Mutating an antibody Fv against a Nitrospinota SH3b domain-containing protein

The starting Fv meets its target, an SH3b domain-containing protein from Nitrospinota, mainly through CDR-H3, which runs along the target's first strand.

Target: MEELLLDKSHTVHLKPEGEICNRLKQGTRVKIMNKKGNWLHITWRSGKKKGWINCYPQVDQSQSN

Starting design: VH: QVQLVQSGAEVKKPGSSVKVSCKASGGDFSSLYISWVRQAPGQGLEWMGWIYVNNGTTNYAQKFQGRVIITADESSNTAYMELNSLKSEDTAVYYCAKRLLILTSGPGGFTLWFLDIWGQGTMVTVSS VL: DIVLTQTPLSLPVSLGDQASISCRSSQSLVDSDGNNYLHWYLQKPGQSPKLLIYKVSNRFSGVPDRFSGSGSGTDFTLKISRVEAEDLGVYFCSQVNKYGQVTFGAGTKLELK

Predicted structure:
């Protein structure tokens, strides 16, 4: 799984377009498990955590964290 | 915690070939992109190419196209750079390095990266 | 081919000085999303290069805040507010284009007067 550096804060979702379950800060390193459209399935904390982040979020998304 | 350890120094004659090894540890080798970068004595850095270990896809700098062959062996966690038809101008330290991908917003989100872990370098001297 | 031109090639300093290093690109380094794909590396004497600054202005992990990067398009600058002995070495700017091709500037040697 290739390592990826987050250049901004991201919300983590249980599934693509699903419920938010976590937030990751800028500078967090994650590993890419797979991709589904604009959604990345990621893992962190040595595989103990996983979820989905949007790599191309819509313009009118929530404004803060 | 990927670490990259390279093979030892080599002395070669003009017209011969050299094959430098780069052994990876502490990570998932098949997921790595490994670049090769050289530095002639007292000179700057010169990117030669990279390999995606997973599928063997390579990308070479135009200057080295046709002379360089970059390969990877998953069974030994080792990448290789072979440079053919050596000349004295090829005298340099040869580095391997792995990319770290940056996620940014937008359609170009996977195109940004830099080289975060470098091997110790391998001196190749080409002389008569 | 994208050419990166660094100035000066040699920068003699005293410890505690401010230092400024320029990198100019032959083509704009802005992608369609507004990201500038320009990075800075430091190679200390006898060592492999190490990343300092990524994407113009972002300090890599462990890089002191006396290092700052700025610029956009074709003109970029690395500044060191107060040079320390461990900052001596050769600084390289670098870019990665959309085809995955990498180029480096020729380097700027930061050295004591």
């Amino acid at each position: 799984m290739e390592e990826l550096l987050l250049d901004k804060s991201h919300t983590v979702h249980l599934k693509p377009e699903g419920e938010i379950c976590n937030r990751l800060k800028q500078g967090t390193r994650v590993k890419i498990m797979n991709k589904k459209g604009n959604w990345l399935h990621i893992t962190w904390r040595s595989g103990k955590k996983k979820g989905w982040i949007n790599c191309y979020p819509q313009v009118d998304q929530s404004q803060s964290n | 915690q990927v670490q990259l350890v390279q093979s030892g120094a080599e002395v070669k004659k003009p017209g011969s070939s050299v094959k430098v090894s780069c052994k990876a540890s502490g990570g998932d080798f098949s997921s790595l992109y490994i670049s090769w970068v050289r530095q002639a004595p007292g000179q700057g850095l010169e990117w030669m190419g990279w390999i995606y270990v997973n599928n063997g896809t390579t990308n070479y700098a135009q200057k080295f196209q046709g002379r360089v062959i970059i390969t990877a062996d998953e069974s030994s966690n080792t990448a290789y750079m072979e440079l053919n038809s050596l000349k004295s101008e090829d005298t340099a330290v040869y580095y391997c390095a792995k990319r770290l991908l940056i996620l940014t917003s937008g359609p170009g989100g996977f195109t940004l990266w830099f080289l975060d872990i470098w091997g110790q370098g391998t001196m190749v001297t080409v002389s008569s | 081919d994208i050419v990166l031109t660094q100035t000066p090639l040699s920068l003699p300093v005293s410890l505690g000085d401010q230092a400024s290093i320029s990198c100019r690109s032959s083509q704009s380094l802005v992608d369609s999303d507004g990201n500038n794909y320009l990075h800075w590396y430091l190679q200390k004497p006898g060592q492999s290069p190490k990343l300092l600054i990524y994407k113009v202005s972002n300090r890599f992990s462990g890089v002191p805040d006396r290092f700052s990067g700025s610029g956009s398009g074709t003109d970029f600058t690395l500044k060191i507010s107060r040079v320390e002995a461990e900052d001596l070495g050769v600084y390289f700017c670098s870019q990665v284009n959309k085809y995955g091709q990498v180029t480096f500037g020729a380097g700027t040697k930061l050295e004591l007067k």

HC and LC mark the binder's heavy and light chains, each numbered sequentially; residues without a chain label are the target's. HC L101 and HC L103 form backbone hydrogen bonds with L5, while HC L103 and HC F110 cover a largely hydrophobic patch around L40 and C55. Salt bridges join HC K98 to E3, HC R99 to E2, HC D116 to R29 and LC K55 to D7.

All structures and effects here are computed, and none has been confirmed by experiment. Each trial builds on the best design so far, the template.

Trial 1. For the variant with L to V at HC position 100 and F to V at HC position 110, predicted affinity rises. HC V100 keeps E3 but loses L5. HC V110 gives up the ring's contacts with I32, K35, L40 and C55 and rests on L4, while HC L101 gains a backbone hydrogen bond to E3. Smaller side chains may let the loop settle against the strand. This becomes the template.

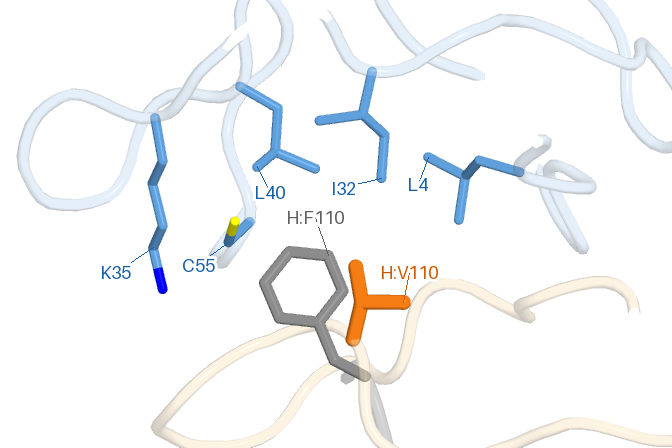
F to V at HC position 110, old side chain gray and new orange, with target L4, I32, K35, L40 and C55 in blue. Each close-up shows one of several predicted models, with close polar atoms joined by dashes; the text counts only contacts that most of the models share.

Trial 2. Combining I to A at HC position 102, S to W at HC position 105 and F to T at LC position 60 is expected to lower affinity. The tryptophan spreads over K8, H10, C55, Y56 and P57, where serine hardly reached the target. However, HC A102 loses D7, LC T60 loses a faint contact with R29, and HC L103 leaves H10. The big ring may compete with that leucine. The template stays.

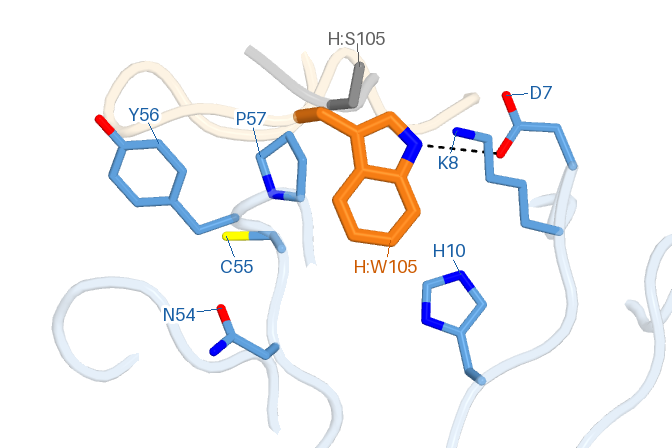
S to W at HC position 105, with target K8, H10, C55, Y56 and P57.

Trial 3. With L to F at HC position 103 and V to F at HC position 110, the binder may well bind far less avidly, going by the prediction. HC F103 reaches L6, H10, L40 and I53, and HC F110 covers L4 and I32, but the backbone bond from HC L101 to E3 disappears. Two rings on neighboring surfaces may strain the loop. Neither is kept.

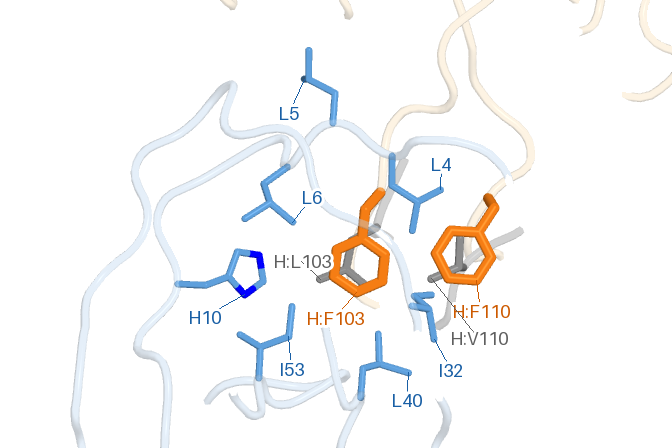
L to F at HC position 103 and V to F at HC position 110, with target L4, L6, H10, I32, L40 and I53.

Trial 4. In this binder, S to Y at HC position 31, L to F at HC position 101 and G to N at HC position 106 sharply reduce predicted binding. The variant cannot be placed reliably, so its contacts are unknown. In the template, the serine hydrogen-bonds to M1, the leucine lies against E2 and L4, and the glycine's backbone bonds to Y56. Added bulk could disturb any of these. The template stands.

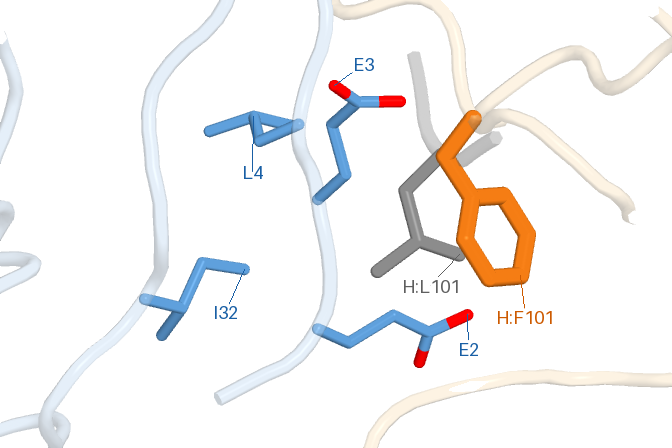
L to F at HC position 101, overlaid on the earlier design's pose, with target E2, E3, L4 and I32.

Trial 5. After S to I at HC position 105, G to S at HC position 108 and F to V at LC position 60, the modelled binder holds on more loosely than the template. HC I105 adds contacts with K8, H10 and P57, and LC position 60 still only grazes R29. HC position 108 loses its backbone hydrogen bond to Y56, perhaps because this turn needs glycine's flexibility. All three are dropped.

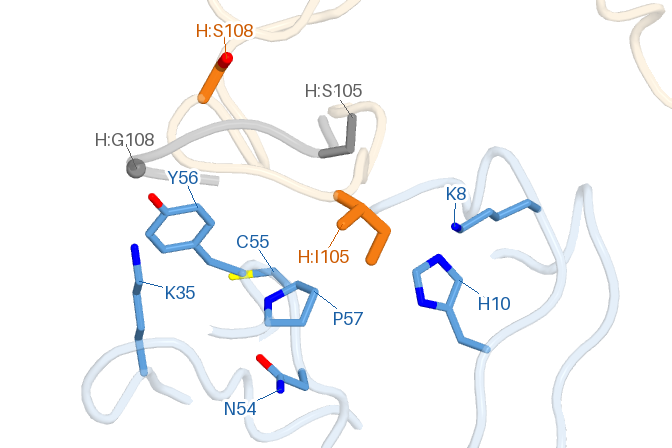
S to I at HC position 105 and G to S at HC position 108, with target K8, H10, Y56 and P57.

Trial 6. For the variant with V to L at HC position 100, L to F at HC position 103 and G to P at HC position 109, predicted affinity rises. The restored leucine regains L5. HC F103 extends beyond H10 and C55 to L4, L6, L40, I53 and P57. The proline only brushes K35 but may stiffen the loop. Compared with trial 3, this suggests the ring suits a small neighbor at HC position 110, though the other mutations could contribute. This is the new template.

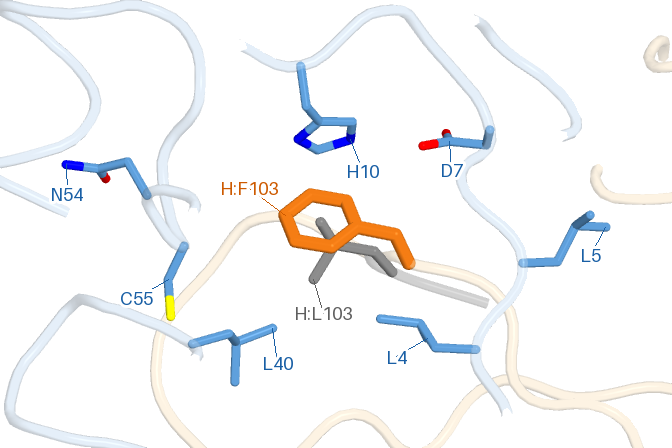
L to F at HC position 103, with target L4, L5, H10, L40 and C55.

Trial 7. Together, R to N at HC position 99, P to L at HC position 107 and Y to I at LC position 54 are expected to lower affinity greatly. No dependable pose emerges. Asparagine cannot replace the arginine's salt bridge to E2, and the proline against Y56 and tyrosine against L5 and D7 are also gone. Any of these losses could matter. The template is unchanged.

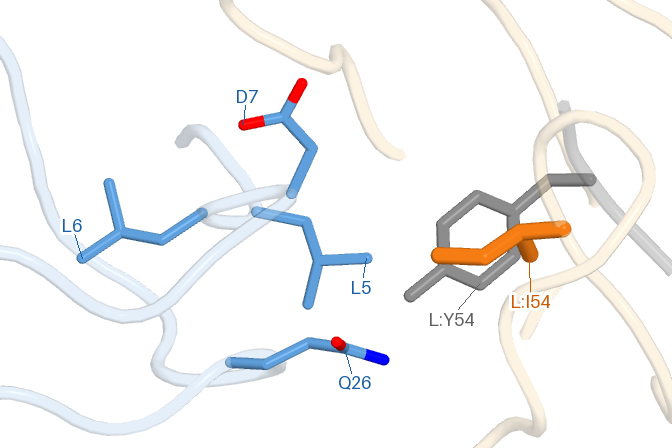
Y to I at LC position 54, with target L5, L6, D7 and Q26.

Trial 8. With I to T at HC position 102 and D to N at LC position 33, the binder may well bind less avidly, as modelled. Threonine, like isoleucine, only skims L4, L5 and D7, and LC position 33 has no lasting contact either way. HC F103 loses P57 while HC V110 gains L40, which hardly explains the drop. Neither mutation is kept.

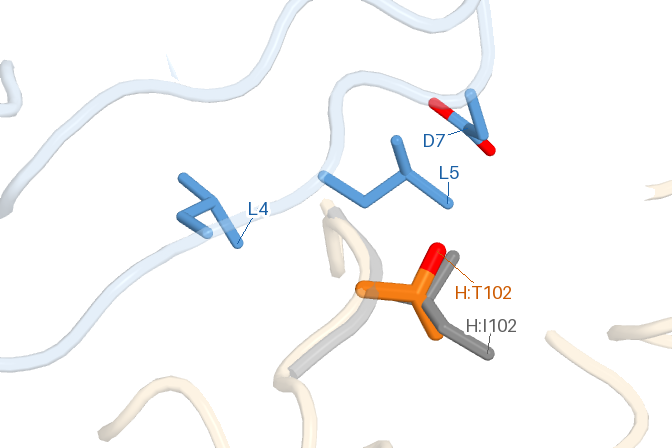
I to T at HC position 102, with target L4, L5 and D7.

Trial 9. In this binder, S to K at HC position 31 and L to S at HC position 100 strongly reduce predicted binding, and the pose becomes uncertain. The old serine only lightly touches M1 and E2, whereas the leucine sits against E3 and L5. Losing that hydrophobic cover is a plausible cause, although the long lysine may also interfere. The template stays.

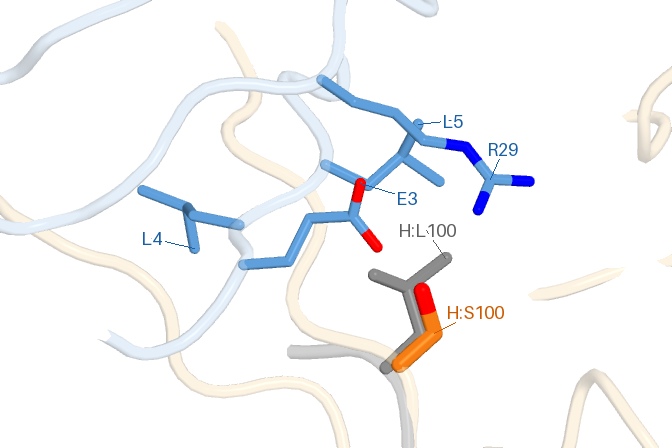
L to S at HC position 100, overlaid on the earlier design's pose, with target E3, L4, L5 and R29.

Trial 10. After L to F at HC position 32, Y to K at HC position 52 and L to Q at HC position 112, the binder is predicted to hold on more tightly than the template. None of these positions steadily contacts the target, before or after. Elsewhere, HC D28 gains a hydrogen bond to M1's backbone, HC S31 settles on M1 and HC V110 returns to L4. The benefit seems indirect, perhaps through loop positioning. All three carry forward.

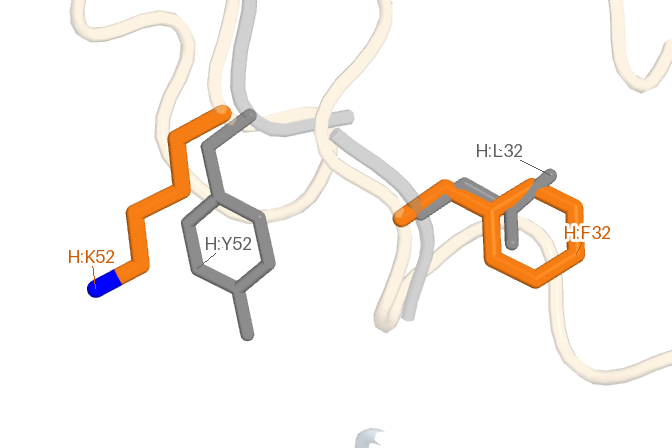
L to F at HC position 32 and Y to K at HC position 52, with no target residue close enough to draw.

Trial 11. For the variant with G to P at HC position 108, T to E at HC position 111 and F to L at LC position 60, predicted affinity falls steeply. None of the new residues keeps a contact. The backbone hydrogen bonds from HC positions 106 and 108 to K35 vanish, as does the salt bridge from HC K98 to E3. Proline may force a different turn on the loop tip. The template stands.

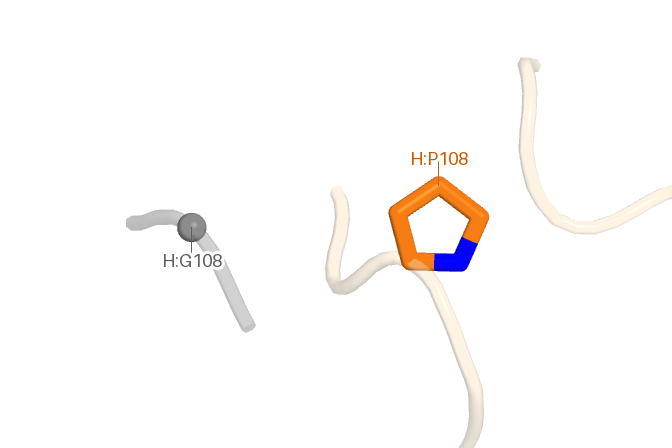
G to P at HC position 108, with the old binder overlaid on the new pose and no target residue close enough to draw.

Trial 12. Pairing F to N at HC position 103 with G to W at HC position 106 is expected to lower affinity substantially. Asparagine keeps L4 and the backbone bond to L5 but abandons L6, D7, H10, I53, C55 and P57, as might be expected of a small polar group on a greasy patch. Tryptophan lies against K35, L40 and C55, yet the tip's backbone bonds to K35 are lost. Both are dropped.

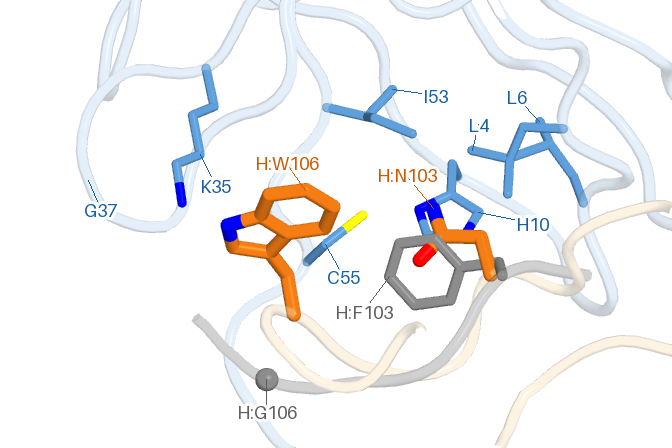
F to N at HC position 103 and G to W at HC position 106, with target L4, L6, H10, K35, I53 and C55.

Trial 13. With S to A at HC position 31, L to F at HC position 101 and N to Q at LC position 58, the modelled binder may well bind much less avidly. Alanine retains M1 and E2, but HC F101 loses E2, and glutamine loses the asparagine's hydrogen bond to Q26. The HC K98 salt bridge breaks too. Alongside trial 4, this hints that a ring fits poorly at HC position 101. The template stays.

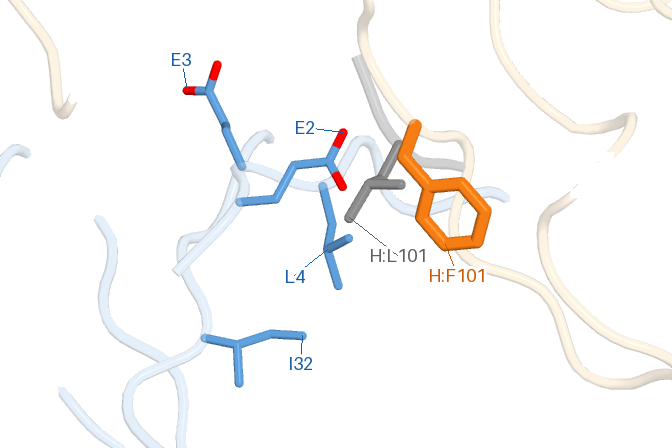
L to F at HC position 101, with target E2, E3, L4 and I32.

Trial 14. In this binder, Y to P at HC position 33 and L to G at HC position 100 greatly reduce predicted binding. Proline scarcely reaches E2, where tyrosine rested, and glycine has no side chain to cover E3 and L5. HC F32 picks up E2, but HC K98 loses E3. The loop's base probably needs the missing support. Neither is kept.

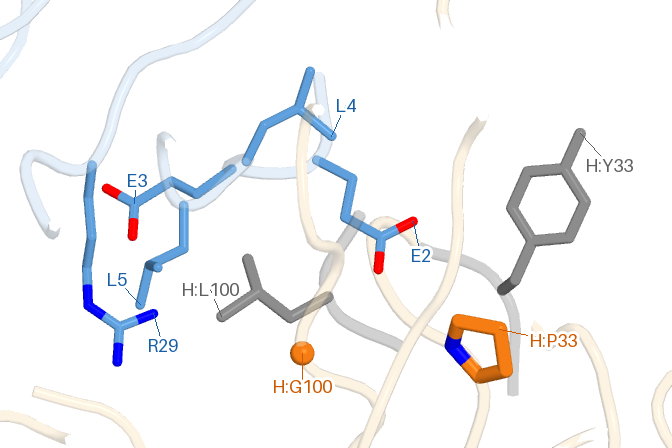
L to G at HC position 100 and Y to P at HC position 33, with target E2, E3, L4 and L5.

Trial 15. After F to I at HC position 103 and K to N at LC position 55, the binder is predicted to hold on more loosely than the template. Isoleucine touches L4, L6, L40 and C55 but misses D7, H10, I53, P57 and the backbone bond to L5. Asparagine trades the salt bridge with D7 for a neutral hydrogen bond. Shorter reach and lost charge could both contribute. The template is unchanged.

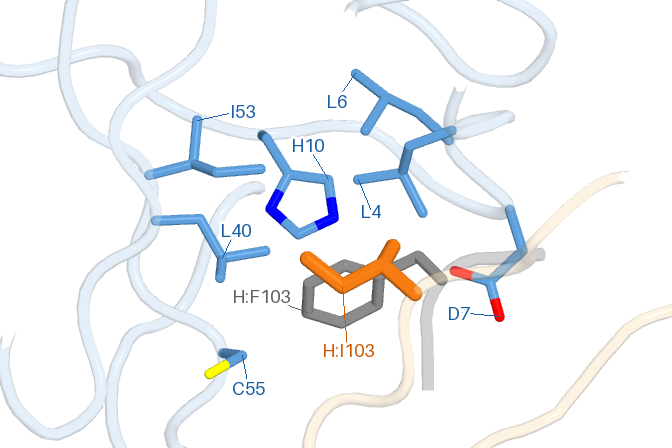
F to I at HC position 103, with target L4, L6, H10, L40, I53 and C55.

Trial 16. For the variant with L to I at HC position 101, S to P at HC position 105 and P to R at HC position 107, predicted affinity falls sharply. Isoleucine preserves the leucine's contacts, and HC P105 packs against K8, H10 and P57. HC R107 loses the backbone bond to K35 and most of its contact with Y56, while HC F103 leaves C55 and HC K98 leaves E3. Moving the proline may reshape the tip. The template stands.

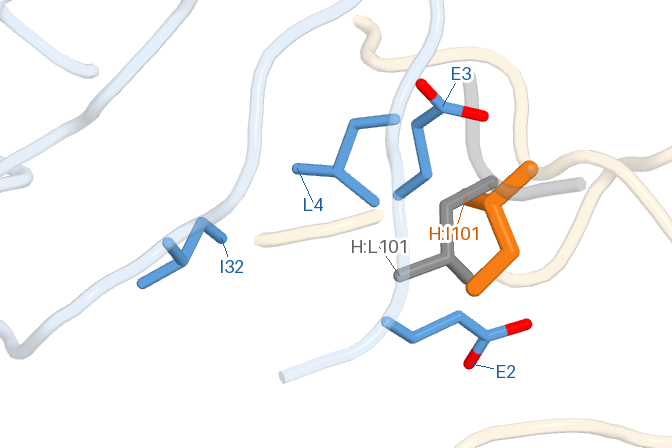
L to I at HC position 101, with target E2, E3, L4 and I32.

The best design overall comes from trial 10, with a confidently modelled interface and far better predicted binding than the start. It carries HC F32, HC K52, HC F103, HC P109, HC V110 and HC Q112.

Final design: VH: QVQLVQSGAEVKKPGSSVKVSCKASGGDFSSFYISWVRQAPGQGLEWMGWIKVNNGTTNYAQKFQGRVIITADESSNTAYMELNSLKSEDTAVYYCAKRLLIFTSGPGPVTQWFLDIWGQGTMVTVSS VL: DIVLTQTPLSLPVSLGDQASISCRSSQSLVDSDGNNYLHWYLQKPGQSPKLLIYKVSNRFSGVPDRFSGSGSGTDFTLKISRVEAEDLGVYFCSQVNKYGQVTFGAGTKLELK

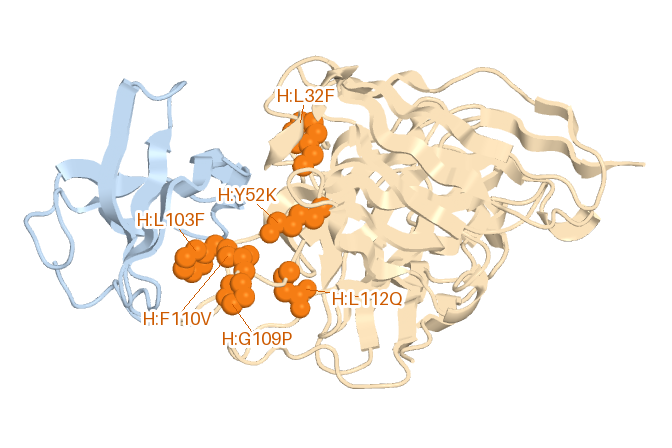
The final complex, target pale blue and binder pale orange, with side chains that differ from the start as orange spheres.

Since every trial combines mutations, single-position preferences remain inferences. The predictions favor a CDR-H3 backbone paired with L5, with leucine or valine at HC position 100 and leucine at HC position 101. They favor phenylalanine at HC position 103, filling the patch around L6, H10, I53 and C55, accompanied by a small valine at HC position 110. At the tip, HC G106, HC P107 and HC G108 present backbone to K35. Around the edge, the favored designs keep positive side chains facing E2, E3 and D7, and HC D116 facing R29.

The predictions argue against serine or glycine at HC position 100, a ring at HC position 101, a small polar residue at HC position 103, rings at both HC positions 103 and 110, and replacing the tip's glycines at HC positions 106 and 108. Larger side chains at HC position 105 add contacts but appear only in variants predicted to bind less well, so preserving the loop's fit seems to matter more than touching extra surface.